The target was the HI0074 family nucleotidyltransferase substrate-binding subunit from Comamonadaceae.

Target sequence: MSDDRFDQRLSQFRDAVVALKLALAQPEDEFMRDSIIKRFELSFETARKAMRQWLVDQQEVTYESTKKAVMDAAFKTALVTDPDLWTEMTAARNDATHEYDKAKAIEIVALIRARAVAGFDALLAKLEGR

Starting minibinder sequence: HLSAEEIMQIAYRAIDLEKLLEYMPDDEKIDFLVANAQGPNGLDPKDAFDLIADDEDLIARLARRLQ

Predicted structure:
């Protein structure tokens, strides 16, 4: 029963990352940056839900645990391994949910290309390996 | 099984709810989430805690209301 809920969260995360990668494969312009950033936001959100559900199923956290407690448990169990990356991604996700100018959009997309996709892929590999 | 479009819309709804909740006073956040967790079409209580900021008092208040 808990496996069904985790499978749903994992599928949502995987599909969000696929959609992000499709946008990243297109020529980048002002409009495409907005699409990339939106899909990053969705990938980050679905990643958090998938991490929480896995950690709940492992009895490391509860549904009532703070987002910080979930991240701490994810590092403790080696579900994720790069705290500086996840701090940067959290800040970028917060920036993405508010208005951003062109310079901020370029900065966010650069982080996504250089590091965030690799972070999502590493997390997917861990969750799919369970 | 959900299509990619359906998955995107579910994730968009969660982001929109989180943004909406940012602008509410704490008592209104709790009342909104409790009301949305009740009834057959309501928010799954397991998902409600992920929609609010990390605030141990707010989380504890929500947990008491959902019990």
């Amino acid at each position: 029963m808990s496996d069904d809920r985790f499978d749903q969260r994992l599928s949502q995360f995987r599909d969000a990352v696929v959609a992000l990668k499709l946008a990243l494969a297109q020529p980048e312009d002002e409009f495409m940056r907005d699409s990339i950033i939106k899909r990053f936001e969705l990938s980050f959100e679905t990643a958090r839900k998938a991490m929480r559900q896995w950690l709940v199923d492992q009895q490391e956290v509860t549904y009532e645990s703070t987002k910080k407690a979930v991240m701490d448990a994810a590092f403790k169990t080696a579900l994720v391994t790069d705290p500086d990356l996840w701090t940067e991604m959290t800040a970028a996700r917060n920036d993405a949910t508010h208005e951003y100018d062109k310079a901020k959009a370029i900065e966010i997309v650069a982080l996504i290309r250089a590091r965030a996709v690799a972070g999502f892929d590493a997390l997917l590999a861990k969750l799919e390996g369970r | 099984h959900l299509s990619a479009e359906e998955i995107m819309q579910i994730a968009y709804r969660a982001i929109d709810l989180e943004k909406l909740l940012e602008y509410m006073p704490d008592d209104e956040k709790i009342d909104f989430l409790v009301a949305n967790a009740q009834g057959p079409n309501g928010l799954d209580p397991k998902d409600a805690f992920d929609l609010i900021a990390d605030d141990e008092d707010l989380i504890a208040r929500l947990a008491r209301r959902l019990q």

All structures and binding outcomes described here were predicted by computation, and none was measured experimentally.

Round 1 introduced K19T/D50Q, and predicted binding was weaker than for the starting design. Binder K19 had sat near the like-charged target K38, while D50, in helix 3, had formed salt bridges with target R48 and R52. The variant could not be placed reliably, but losing those bridges may have outweighed any relief from repulsion.

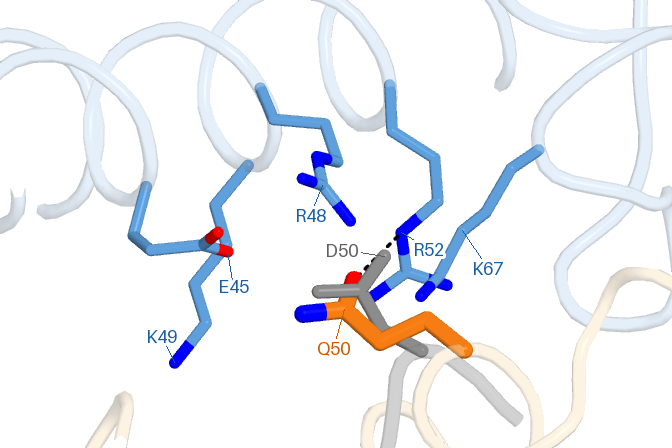
D50Q with target E45, R48, K49, R52 and K67, showing the old side chain in gray, the new in orange and target residues in blue. Each close-up shows one of several predicted models, with close polar atoms joined by dashes; the text follows the consensus of the predictions, so the two can differ.

In round 2, I15K/D54Q ranked far worse. Binder I15, in helix 1, had rested against target E41 and L42, and loop residue D54 had hydrogen-bonded to the backbone of target K67 and K68. No dependable pose emerged. Lysine may have suited the nonpolar contact poorly, and the longer glutamine may have missed the backbone.

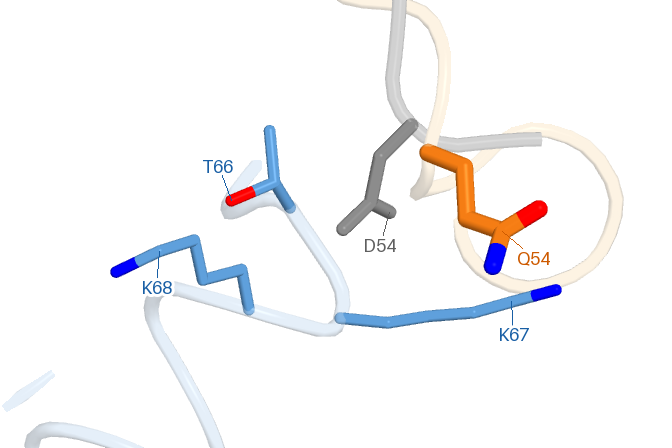
D54Q laid onto the earlier pose, with target T66, K67 and K68.

I15V/I52D, in round 3, had a strongly negative predicted effect. Valine shortened the side chain facing target L42, and aspartate put a charge where binder I52 had made a backbone hydrogen bond to target K67. With the binding mode uncertain, neither could be singled out.

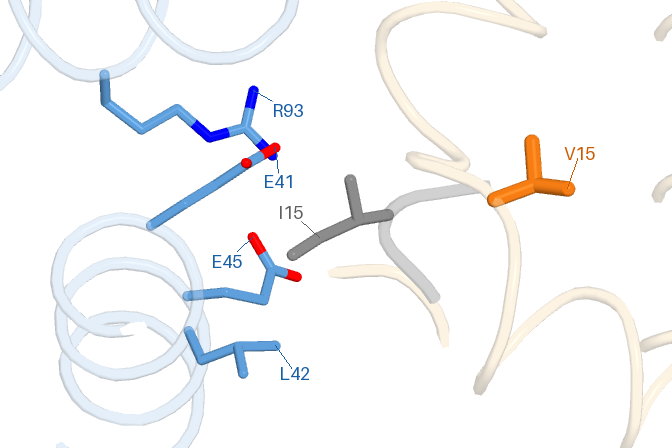
I15V laid onto the earlier pose, with target E41, L42, E45 and R93.

Round 4 tested M8A/K46E, which ranked worse. Binder M8 had contacted target L42, and K46 had lain against target R5 and Y63. The new pose was unresolved, but both replacements offered less nonpolar surface, which may have mattered more than placing an acid near R5.

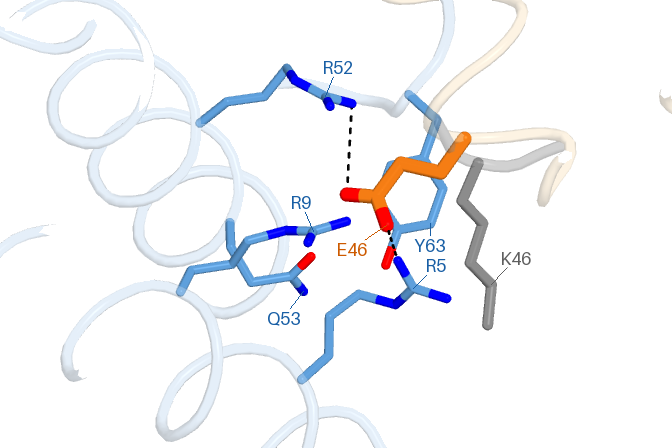
K46E with target R5, R9, R52, Q53 and Y63.

With M8L/I15R in round 5, predicted binding was weaker. Both binder positions had touched target L42, and no trustworthy pose showed their new contacts. Leucine kept position 8 hydrophobic, so the large, charged arginine was the likelier cause.

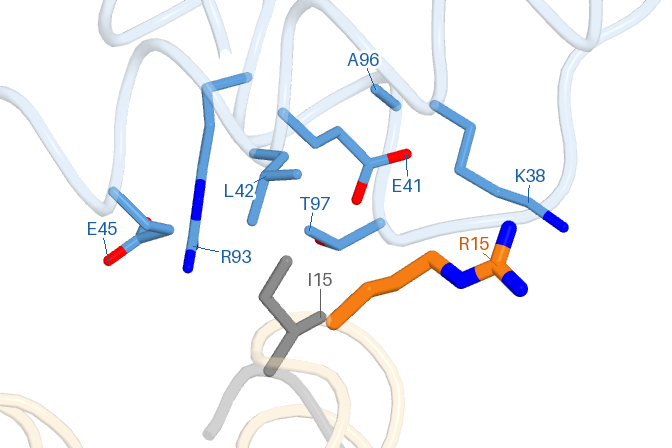
I15R with nearby target residues, including E41, L42, E45 and R93.

Round 6 paired E18W/D44Q and ranked much worse. Binder E18 had formed salt bridges with target K67 and R93, despite lying near target E45, and loop residue D44 had paired with target R5. The variant lacked a reliable pose, plausibly because neutral side chains could not replace these charge pairs.

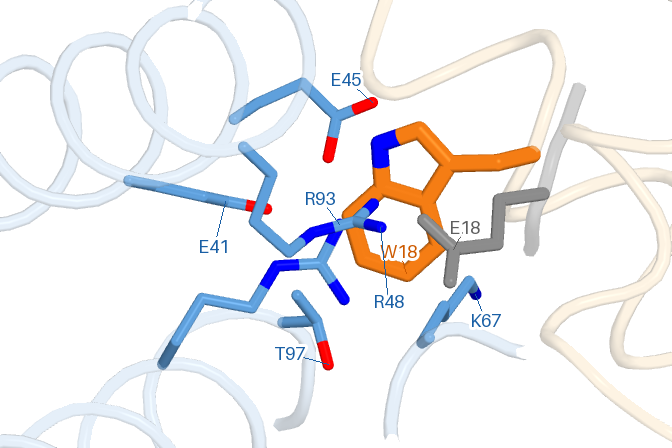
E18W laid onto the earlier pose, with target residues including E45, K67 and R93.

For D54T/A63D in round 7, predicted binding was far weaker, and the pose was uncertain. Threonine removed the carboxylate beside the backbone of target K67 and K68. Aspartate added one in helix 4, where binder A63 had touched target E64, and probably invited repulsion.

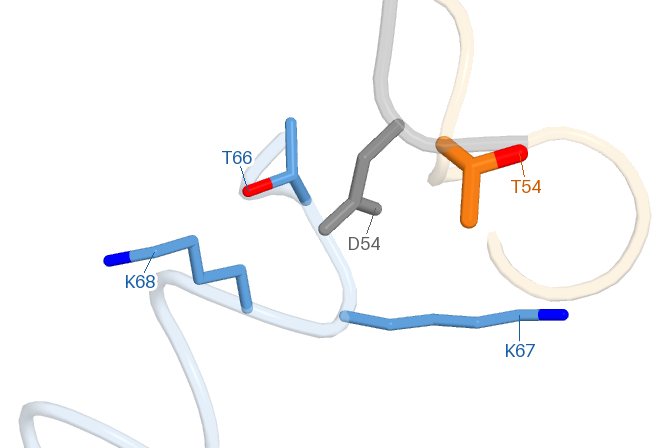
D54T with target T66, K67 and K68.

Round 8 introduced I7R/F49L, which ranked better and became the working design. Binder I7 had simply rested against target Q12 and D15, whereas R7 added a backbone hydrogen bond with Q12 and a salt bridge with D15. L49 kept the contact with target Y63 but not E64. Binder A53 took up a backbone hydrogen bond to target K67 as D50 and I52 lost theirs, and E56 replaced D54 against target T66. The new charge pair was a plausible contributor, though it was not tested alone.

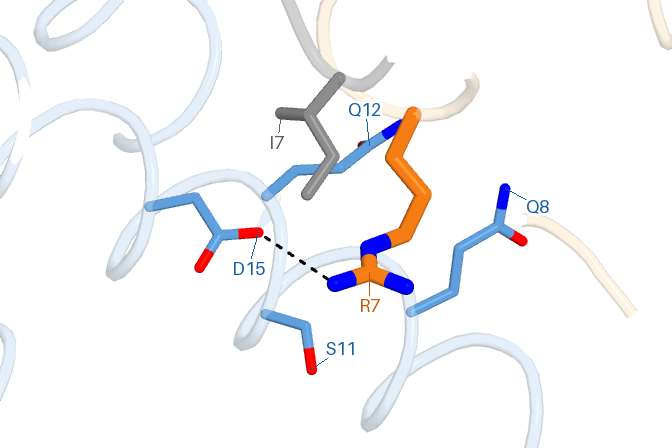
I7R with target Q8, S11, Q12 and D15.

M8L/I15L/K46Y, in round 9, had a positive predicted effect and was carried forward. Binder position 8 moved from target A16 and L42 to D15 and A16. L15 kept the contacts with target E41, L42 and E45, and Y46 those with target R5 and Y63. Leucine may have fitted more snugly at position 15, and tyrosine offered a ring without a positive charge beside R5.

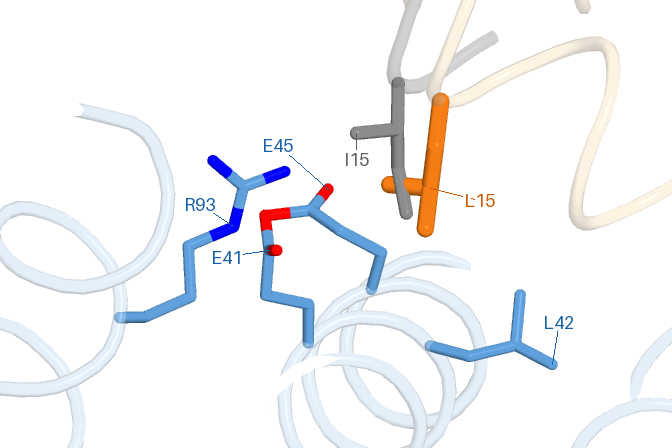
I15L with target E41, L42, E45 and R93.

In round 10, D44G/L49V/A53T ranked far worse than the working design. Binder G44 lost the salt bridge with target R5, V49 only grazed target Y63 and E64, and T53 lost the backbone hydrogen bond to target K67. New bonds from binder K19 to target E41 and from D54 to the K67 backbone apparently did not compensate.

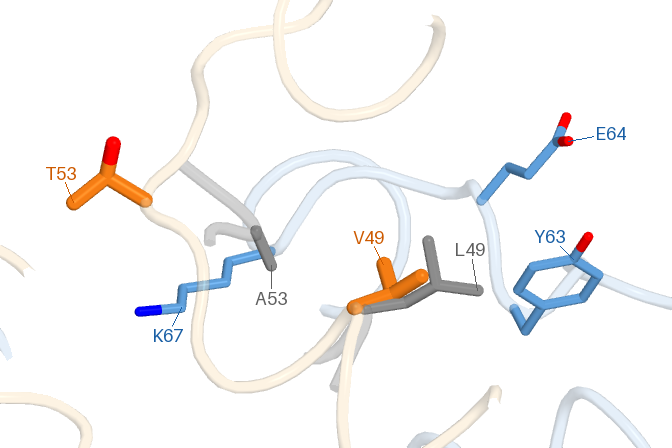
A53T and L49V with target Y63, E64 and K67, the old binder laid onto the new pose.

Predicted binding for E18R/E56S, in round 11, was weaker. Binder R18 gained a salt bridge with target E45 but gave up those with K67 and R93, and now faced like charges at both and at R48. S56 scarcely reached target T66, which E56 had contacted. The mostly basic surroundings of position 18 appeared to favor an acid.

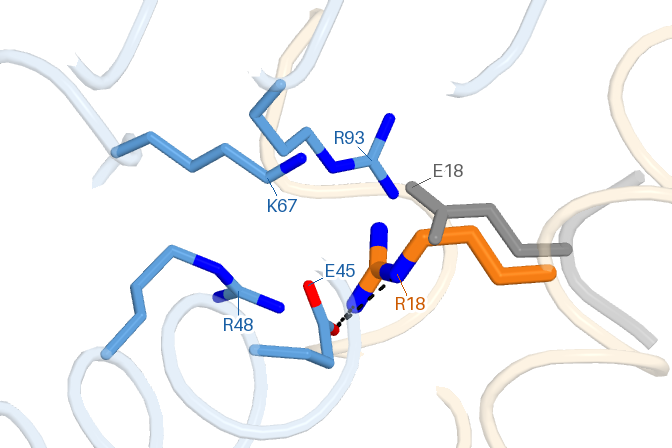
E18R with target E45, R48, K67 and R93.

Round 12 combined E18Q/E22F/L49A, with a large negative predicted effect and no reliable pose. Glutamine removed the charge that paired with target K67 and R93, and alanine removed most of the side chain meeting target Y63. Either loss could have mattered, whereas binder E22 had only brushed target T97 and H98.

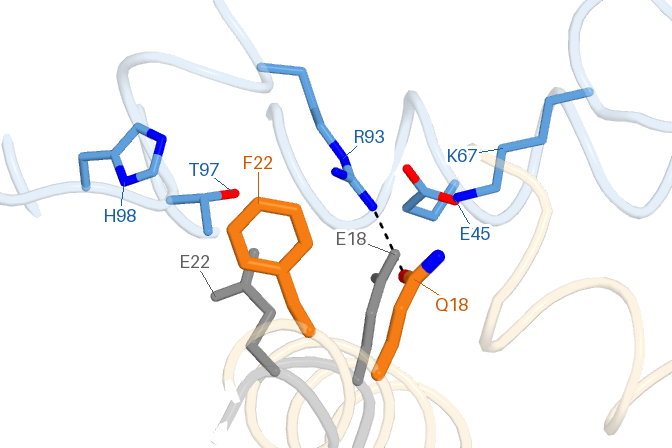
E18Q and E22F with target E45, K67, R93, T97 and H98.

A11N/D50R ranked much worse in round 13. Binder A11 had offered a small nonpolar contact to target L42, and D50 had bridged target R48 and R52 beside K49. The variant could not be positioned with confidence, but arginine in that basic cluster was probably repelled.

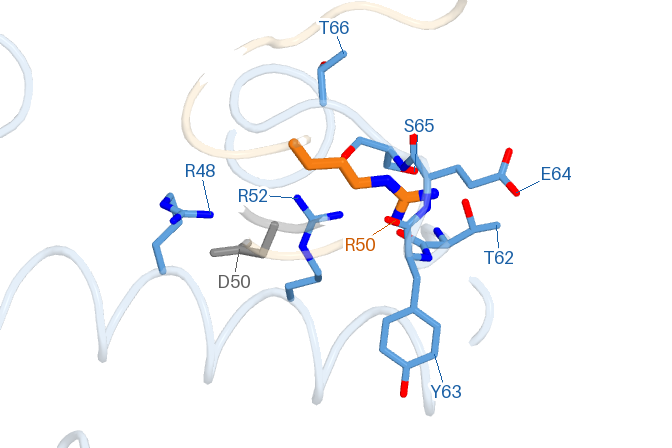
D50R laid onto the earlier pose, with target residues including R48, R52 and Y63.

Round 14 made A14N/I52V, and predicted binding was stronger, so both were kept. Binder position 14 remained in marginal contact with target K49, and position 52 had no consistent target contact before or after. Elsewhere, binder D47 gained a salt bridge with K49, and the backbone hydrogen bond from R7 to target Q12 was present again. Any benefit was probably indirect.

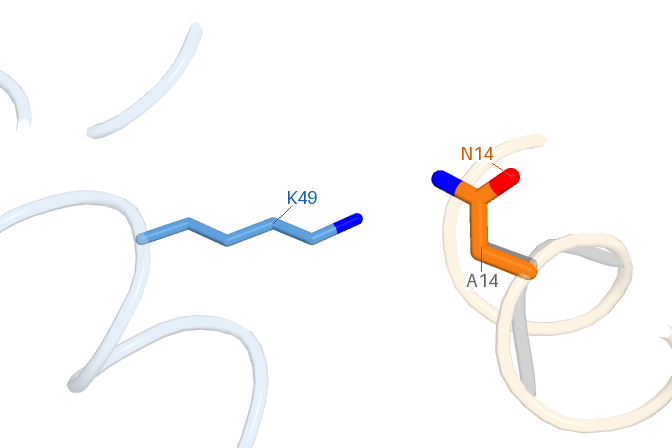
A14N with target K49.

In round 15, R7V/A63Y gave far weaker predicted binding. Binder V7 still touched target Q12 but lost the hydrogen bond there and the salt bridge with D15. Y63 of the binder met target E64, as alanine had. Binder L49 also left target Y63, while K19 reached target T97. The result was consistent with a useful charge pair at position 7, although the added bulk at 63 may have contributed.

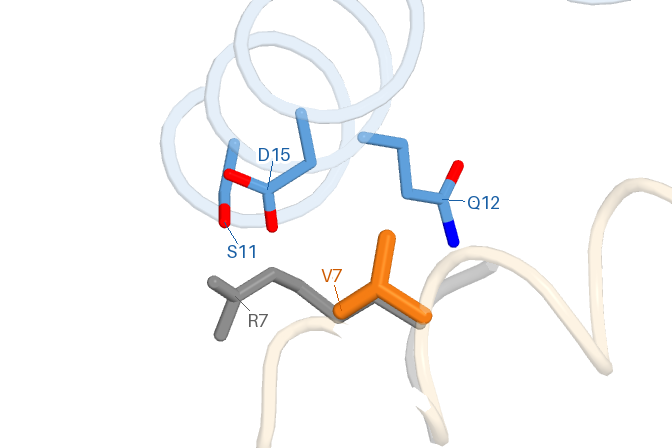
R7V with target S11, Q12 and D15.

D47E/D50L, in round 16, ranked far worse and yielded no credible pose. Glutamate kept the charge but lengthened the side chain that had bridged target R9 and K49. Leucine could not pair with target R48 and R52, so this loss again accompanied removal of the acid at binder position 50.

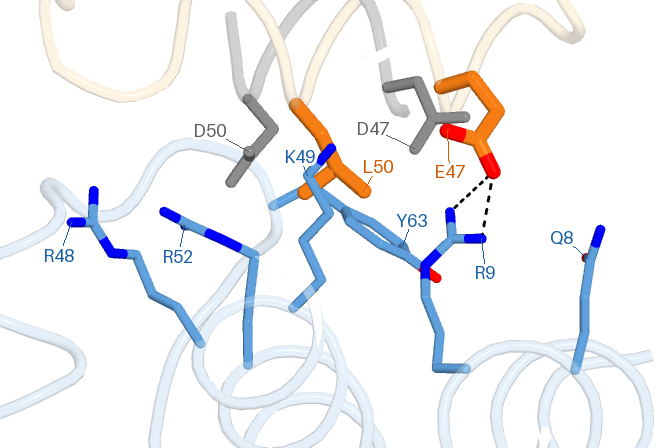
D50L and D47E with target residues including R9, R48, K49 and R52.

The predicted effect of Y23G/L51M in round 17 was positive, and it became the working design. Neither binder position, in a loop and helix 3 respectively, contacted the target consistently before or after. Binder K19 gained contact with target T97, and A53 with target T66, perhaps through a small adjustment of the fold.

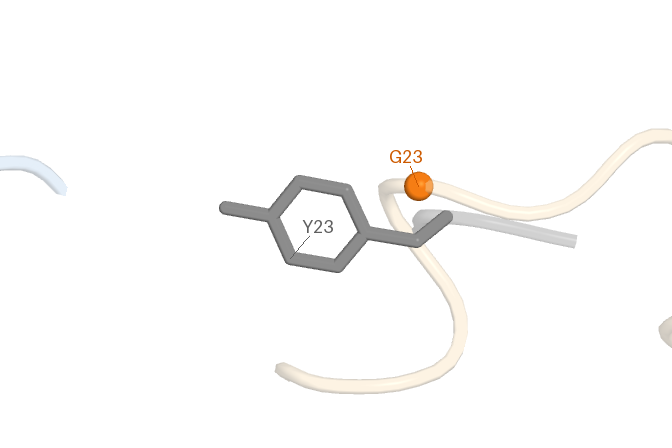
Y23G, with no target residue close enough to be drawn.

Round 18 introduced L21I/A37V, which ranked better and was retained. These binder residues, in helices 1 and 2, had no lasting target contact in either form. Binder E22 gained a hydrogen bond to target H98, while E18 lost its salt bridge with target R93. That exchange did not clearly explain the result.

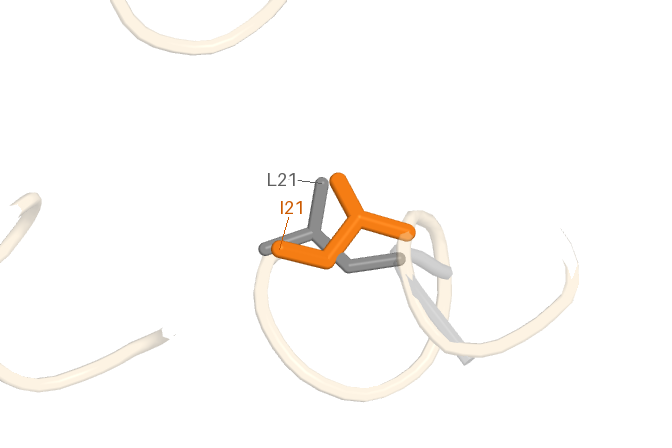
L21I, with no target residue near enough to be drawn.

With L15T/E22I in round 19, predicted binding was much weaker. Binder T15 nearly lost contact with target E41, L42 and E45, and I22 gave up the hydrogen bond to target H98. Binder R7 also lost its hydrogen bond with target Q12, although D16 gained a salt bridge with target K38. Threonine was probably too small and polar to replace leucine.

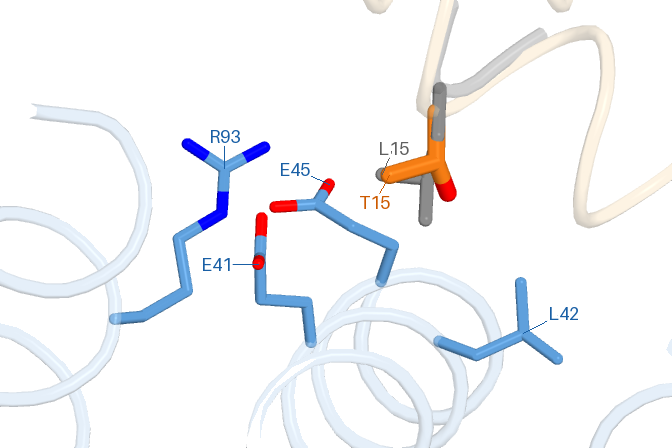
L15T with target E41, L42, E45 and R93.

The best design overall came from round 18. It carried I7R/M8L/A14N/I15L/L21I/Y23G/A37V/K46Y/F49L/L51M/I52V, ranked far better than the start and had a confidently predicted interface.

Final sequence: HLSAEERLQIAYRNLDLEKLIEGMPDDEKIDFLVANVQGPNGLDPYDALDMVADDEDLIARLARRLQ

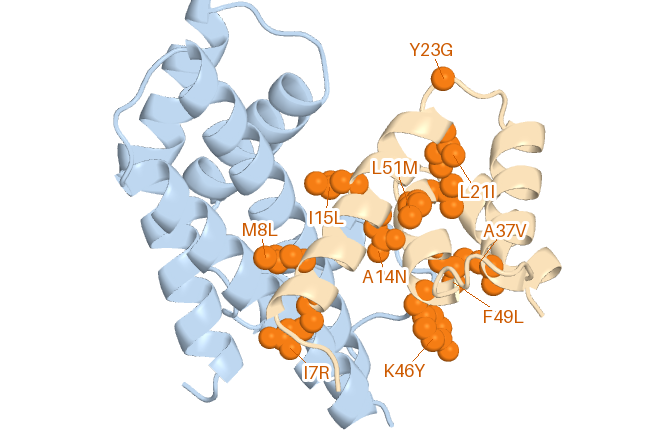
The final complex, with the target pale blue, the binder pale orange and side chains that differ from the start as orange spheres.

Because substitutions were always tested together, the preferences at single positions remained inferences. The predictions favored nonpolar contact from binder A11, Y12 and L15 around target L42, with L8 nearby at target A16 and R7 pairing with target D15. They also favored acids facing the target's basic residues: binder E18 at K67, D44 at R5 and R9, D47 at R9 and K49, D50 at R48 and R52, and D54 at K67. Binder Y46 against target R5 and Y63, E22 at target H98, and a small A53 bonded to the K67 backbone completed the core, with E56, I59 and A63 along target E64 and T66. The changes to avoid, on these predictions, were neutralizing or reversing the acids, especially E18 and D50, placing short or charged side chains at position 15, shrinking position 49 below leucine, and putting an acid or a bulky ring at binder position 63.